# Swapping residues in a nanobody against a hemerythrin domain protein

The starting design is a 115-residue nanobody, modelled against a helical face of a hemerythrin HHE cation binding domain protein from Chrysiogenaceae.

Target sequence: MALIQELIHDHKELFCLLDEVRQLGVGNETGRQKLMGAKKALLAHLEKEDRHLYPKLEQASRQDPRLGKIYSSFASEMDEISRFAVAFFEHPWEEKNRLDFARDFGKLYATLRQRISREESILYREFEKLST

Starting nanobody: QVQLQESGGGLVQAGGSLRLSCAVSGITVSDARFYWYRQAPGKQRELVAIISRGGRTSYADSAKGRFTISRDNTKNTVYLQMDNLKPEDTAVYYCNALGGVELYWGQGTQVTVSS

Numbering is sequential along each chain, rather than by an antibody scheme. The structures and outcomes here are computed predictions, plausible but untested by experiment.

In CDR1, Arg33 forms salt bridges with target Asp50 and Asp79, and Tyr35 hydrogen-bonds to target Ser82. In CDR2, Ile50 and Arg56 meet target Asp79, while Arg53 lies against target Asp50 and Arg51. CDR3 residues Leu98, Val101 and Leu103 together cover target Leu43, Ala44, Val86 and Glu90.

## S58N and L103S

The mutant with S58N and L103S outperforms the starting design in silico. In CDR2, Ser58 only grazes target Asp79, whereas the longer Asn58 hydrogen-bonds to target Ser76. Ser103 gives up most of the leucine's packing on target Leu43, Val86 and Glu90. Elsewhere, binder Asp31 gains a salt bridge with target Arg51. Neither swap can take sole credit, and both carry forward as the running best.

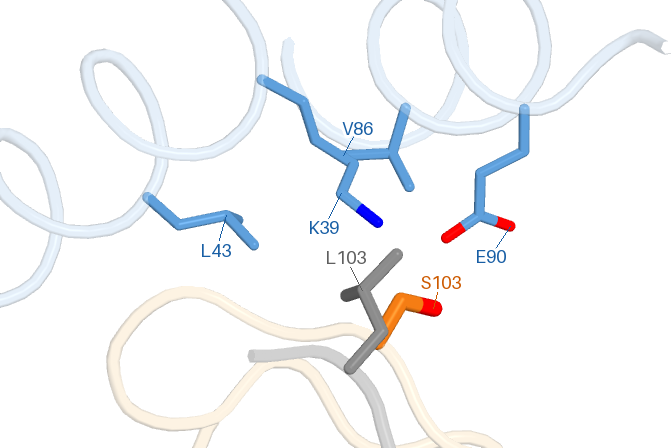
L103S beside target Leu43, Val86 and Glu90, with the old side chain gray, the new one orange and the target blue. Dashes in these pictures mark polar contacts in a single prediction; only those that persist from model to model count as bonds in the text.

## R53I

R53I is predicted to improve binding. Binder Arg53 packs against target Glu47 and Asp50, forming a salt bridge with the latter. Ile53 loses that bridge but keeps the packing and extends it to target Arg51. Charged side chains have nonpolar stems, and isoleucine probably rests on these without bringing a positive charge near Arg51. The swap is kept.

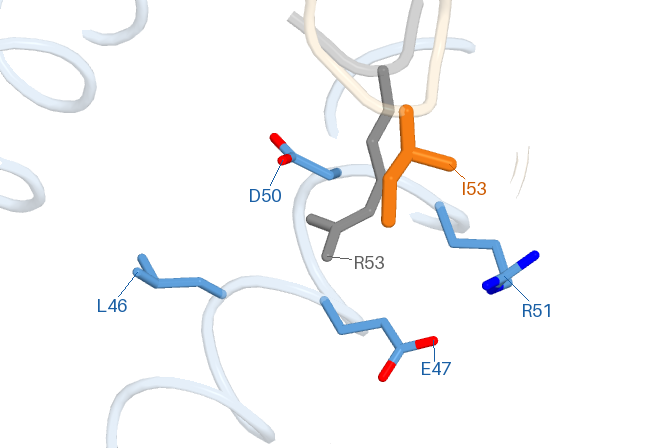
R53I among target Glu47, Asp50 and Arg51.

## L98S

L98S comes out far behind the running best in the prediction. Binder Leu98 spans target Leu43 and Val86, while serine only brushes Leu43. The nanobody shifts, losing the Arg33 salt bridge to target Asp79 and the Tyr35 hydrogen bond to target Ser82. The few new contacts apparently cannot compensate in this setting, so Leu98 stays.

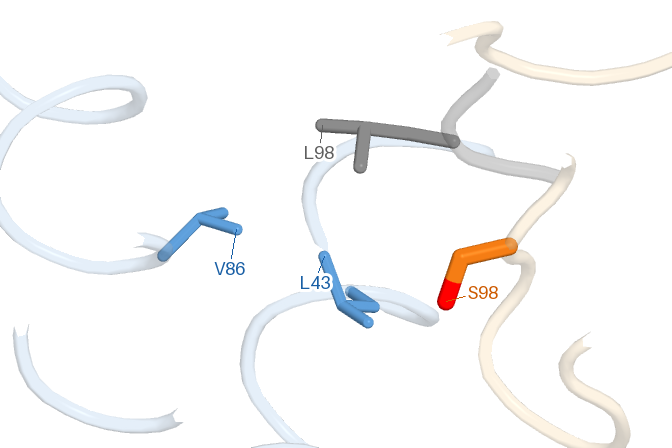
L98S opposite target Leu43 and Val86.

## E102L

With E102L, the nanobody is predicted to bind worse. Binder Glu102 makes only glancing contact with target Lys39, Lys40 and Leu43, and leucine gains no real packing. Losing a negative charge near two lysines is a plausible cause, and the glutamate stays.

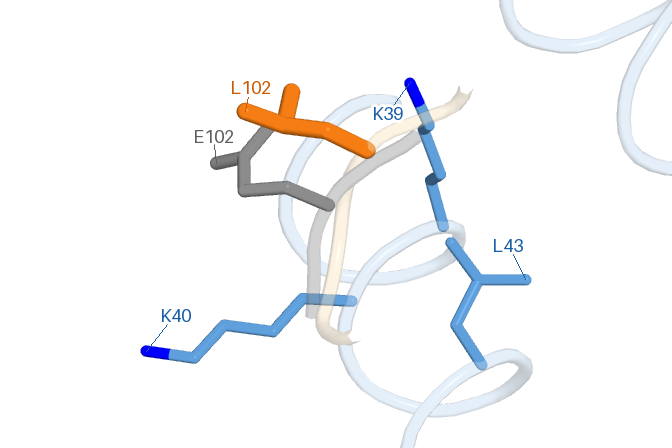
E102L near target Lys39, Lys40 and Leu43.

## S52E and N58E

Together, S52E and N58E underperform badly in silico. Binder Glu52 puts negative charge near target Asp50 and Asp79, where serine made little contact. Asn58, which hydrogen-bonds to target Asp79 in the running best, becomes a glutamate that bonds to Ser76 but also sits near that acid. Repulsion is a likely explanation, though the two shares cannot be separated. Both are dropped.

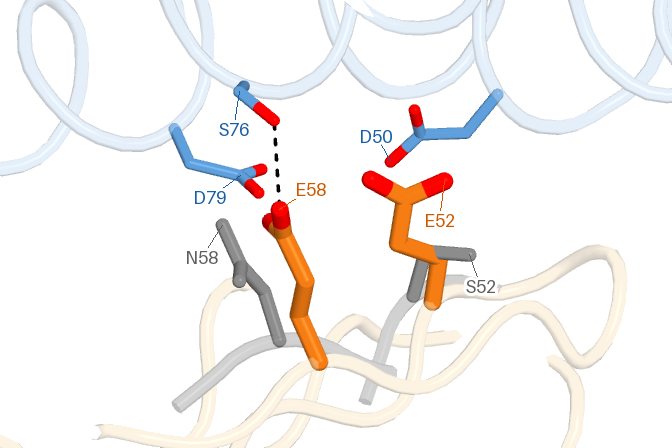
S52E and N58E facing target Asp50, Ser76 and Asp79.

## I50Y

I50Y is predicted to impair binding severely. Binder Ile50 packs against target Asp79, but the tyrosine mutant cannot be placed reliably on the target. The ring may be too bulky here, although there are no trustworthy contacts to check. Ile50 stays.

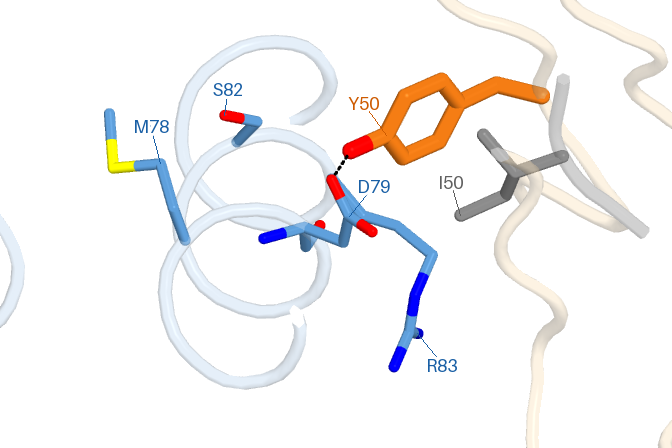
I50Y near target Asp79, Ser82 and Arg83.

## D31N and R33Y

The D31N and R33Y mutant falls far behind in the prediction. These CDR1 swaps remove the charges that pair Asp31 with target Arg51, and Arg33 with target Asp50 and Asp79. No dependable binding arrangement emerges, which suggests that at least one of the original residues helps anchor the nanobody. Neither swap is kept.

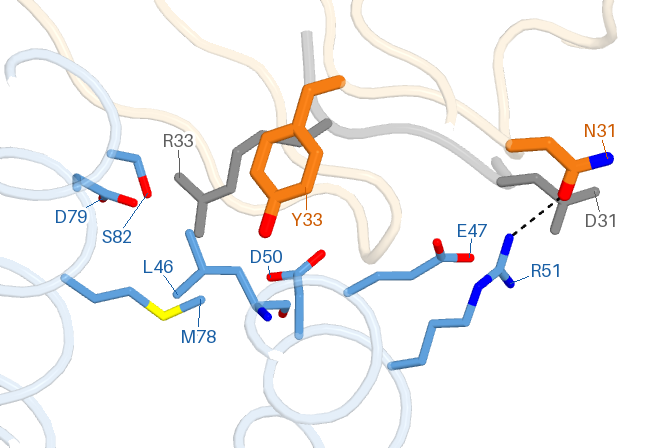
D31N and R33Y with target Asp50, Arg51 and Asp79.

## S52G and V101P

Combining S52G with V101P is predicted to impair binding. Position 52 makes little contact either way. Binder Val101 rests on target Lys40 in the running best, whereas proline only skims the helix from Lys40 to Glu47. Despite gains elsewhere, the Asp31 salt bridge to target Arg51 disappears. Both swaps change backbone flexibility and could disturb their loops, and both are discarded.

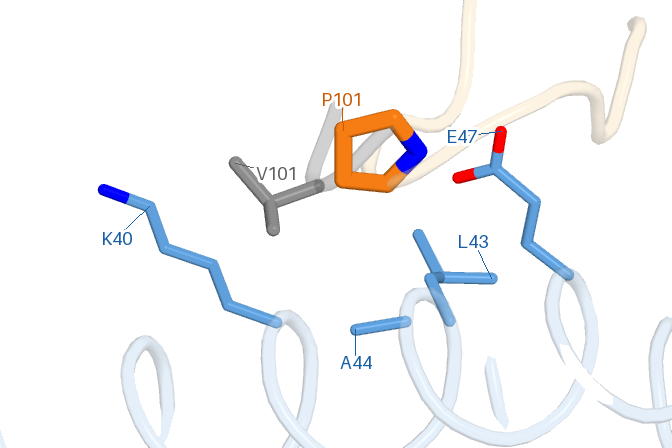
V101P along target Lys40, Leu43, Ala44 and Glu47.

## Y35W and G54A

Y35W with G54A is predicted to bind much worse. Tryptophan lacks the hydroxyl that binder Tyr35 offers target Ser82, and it hardly reaches that residue. In CDR2, Ala54 gains packing on target Pro55. The lost hydrogen bond and larger ring are the likelier culprits, but the pair does not prove it. The running best stands.

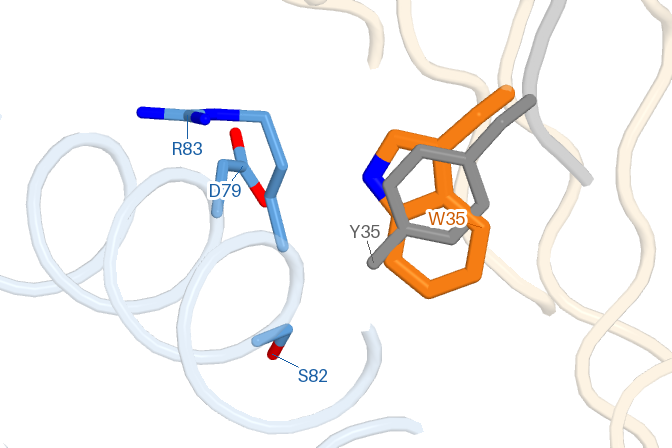
Y35W beside target Asp79, Ser82 and Arg83.

## S52T and V101G

S52T plus V101G comes out ahead in the prediction. Binder Thr52, like serine, only grazes target Asp50. Gly101 trades the valine's packing on target Lys40 for a backbone hydrogen bond to Glu47. Glycine's freedom may let CDR3 turn its backbone toward that acid, though threonine could contribute too. Both join the running best.

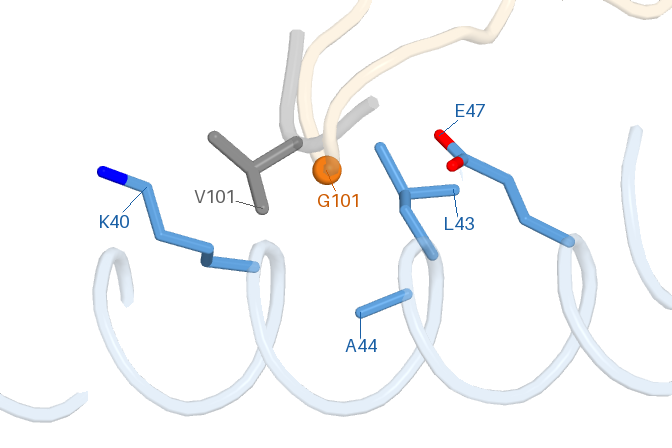
V101G near target Lys40 and Glu47.

## N58D and G99F

N58D and G99F leave predicted binding about unchanged. Binder Asp58 replaces a hydrogen bond to target Asp79 with a like-charge encounter, while Phe99 has as little contact with target Glu47 as glycine does. Elsewhere, backbone hydrogen bonds appear and some packing is lost. An acid at 58 is thus tolerable in this combination, but neither swap is adopted.

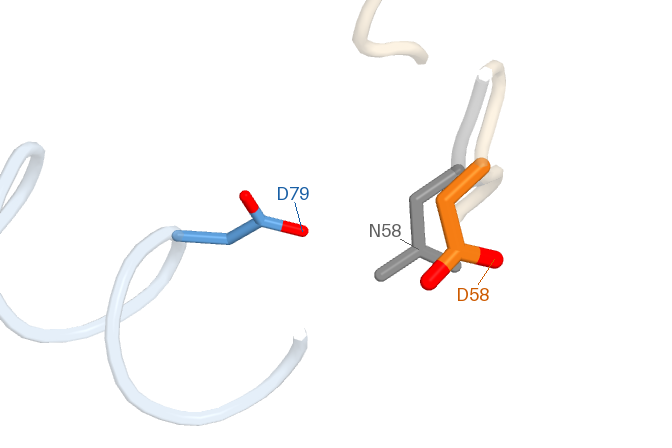
N58D next to target Asp79.

## G99H and G101Q

The G99H and G101Q mutant performs on a par with the running best in silico. Binder His99 stays at the fringe of target Glu47. Gln101 loses the backbone bond to Glu47 but packs on target Lys40, possibly an even trade. Both glycines stay.

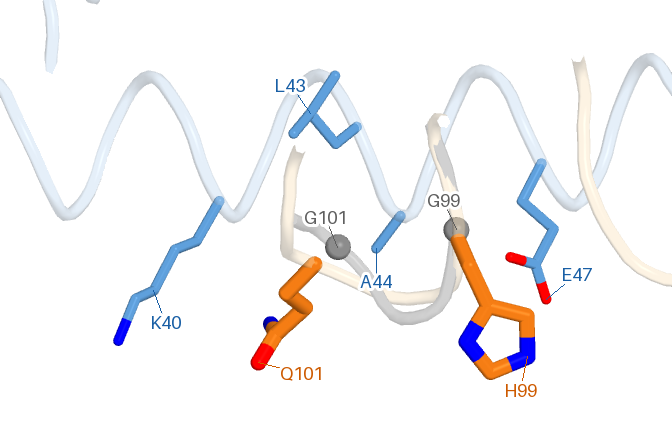
G99H and G101Q near target Lys40 and Glu47.

## G54P

G54P makes little difference to predicted binding. The proline packs against target Asp50 and Pro55, which glycine scarcely reaches, while binder Tyr35 loses its packing on target Arg83. Added contact brings no net benefit here, and the swap is set aside.

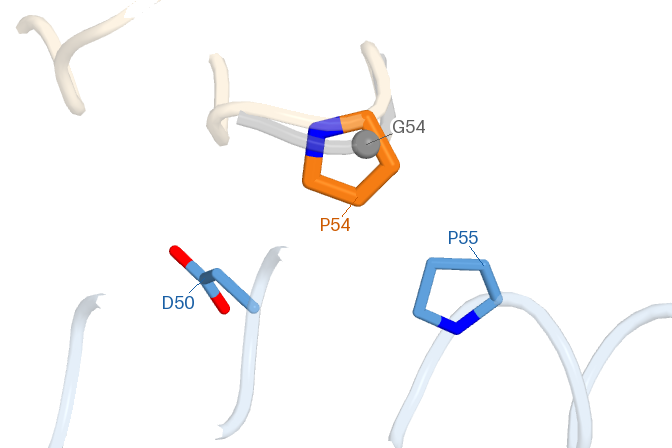
G54P against target Asp50 and Pro55.

## D31S and Y35R

D31S with Y35R underperforms in silico. Binder Ser31 cannot keep the salt bridge to target Arg51. Arg35 loses the tyrosine's hydrogen bond to target Ser82 and its packing on Arg83. Either loss could explain the decline, so both original residues remain.

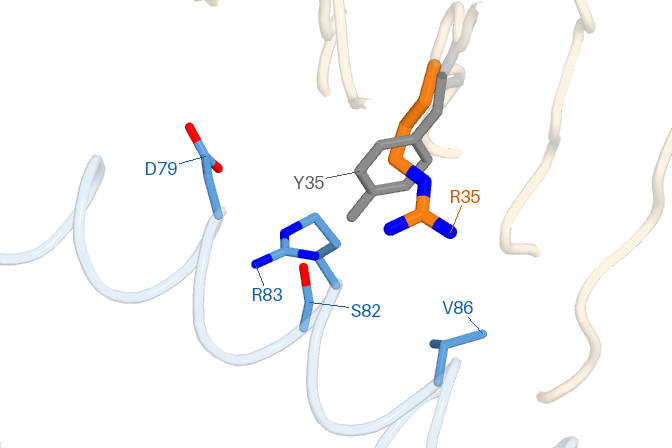
Y35R facing target Ser82, Arg83 and Val86.

## G100D

G100D comes out roughly level in the prediction. Binder residue 100 hydrogen-bonds to target Glu47 through its backbone, and aspartate preserves that bond while adding a like charge nearby. A backbone contact can survive a change of side chain, which probably explains the tolerance. Gly100 stays.

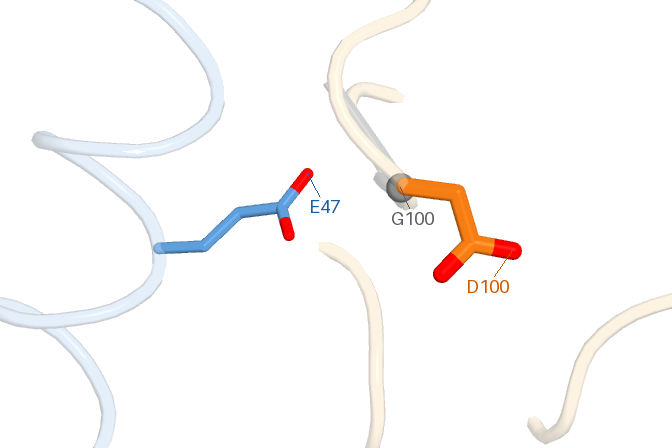
G100D beside target Glu47.

## L98S and G99Y

L98S paired with G99Y is predicted to bind better. Binder Ser98 gives up target Val86, but packs on Leu43 and hydrogen-bonds to Glu47, and Tyr99 adds a backbone bond to the same acid. The nanobody shifts, with Arg33 trading its salt bridge to target Asp79 for contacts with Leu46 and Ser82.

L98S alone was strongly unfavorable earlier, so its effect seems to depend on its neighbors. Tyr99 cannot simply take the credit, because this mutant also carries Thr52 and Gly101. Both swaps are kept.

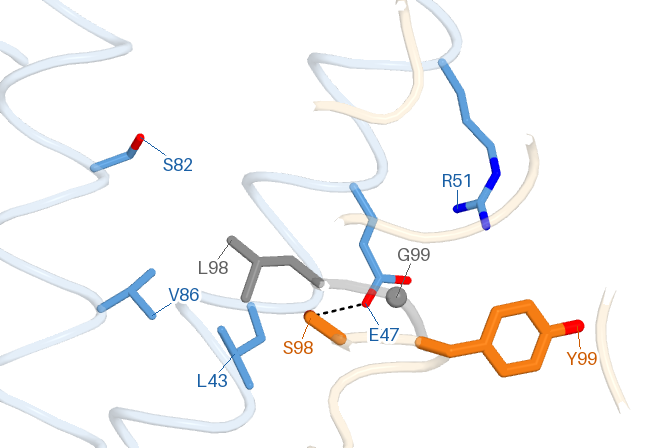
L98S and G99Y with target Leu43, Glu47 and Val86.

## The resulting design

The best design overall carries S52T, R53I, S58N, L98S, G99Y, V101G and L103S. It comes out far ahead of the start in the prediction, with a confidently modelled interface.

Final nanobody: QVQLQESGGGLVQAGGSLRLSCAVSGITVSDARFYWYRQAPGKQRELVAIITIGGRTNYADSAKGRFTISRDNTKNTVYLQMDNLKPEDTAVYYCNASYGGESYWGQGTQVTVSS

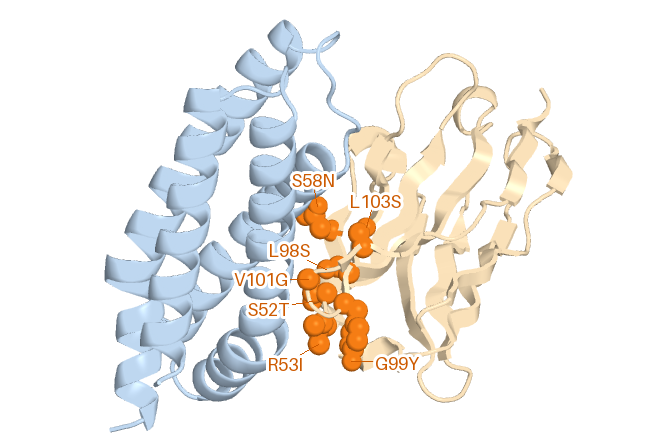
The final complex, with the target pale blue, the binder pale orange and side chains that differ from the start as orange spheres.

## What this target wants from a binder

Along the target's Lys40 to Glu47 stretch, the predictions favor a polar CDR3. Binder Ser98 and the backbone of residues 99 to 101 hydrogen-bond to target Glu47, Glu102 pairs with target Lys40, and Ser103 bonds to target Glu90. Serine at 98 is favored only in this remodelled setting.

Around target Asp50 and Asp79, the predictions favor arginines at binder positions 33 and 56, with compact, nonpolar isoleucines at 50 and 53. Asn58 ends up hydrogen-bonded to target Glu80 and Arg83. Asp31 and Tyr35 are worth keeping, since every mutant replacing either fares worse, though always with a second swap. In the final model, they contact target Arg51 and Val86, respectively.

The predictions argue against tyrosine at binder position 50 and leucine at 102. They also disfavor paired glutamates at 52 and 58, removing both CDR1 charges, and proline at 101 combined with glycine at 52.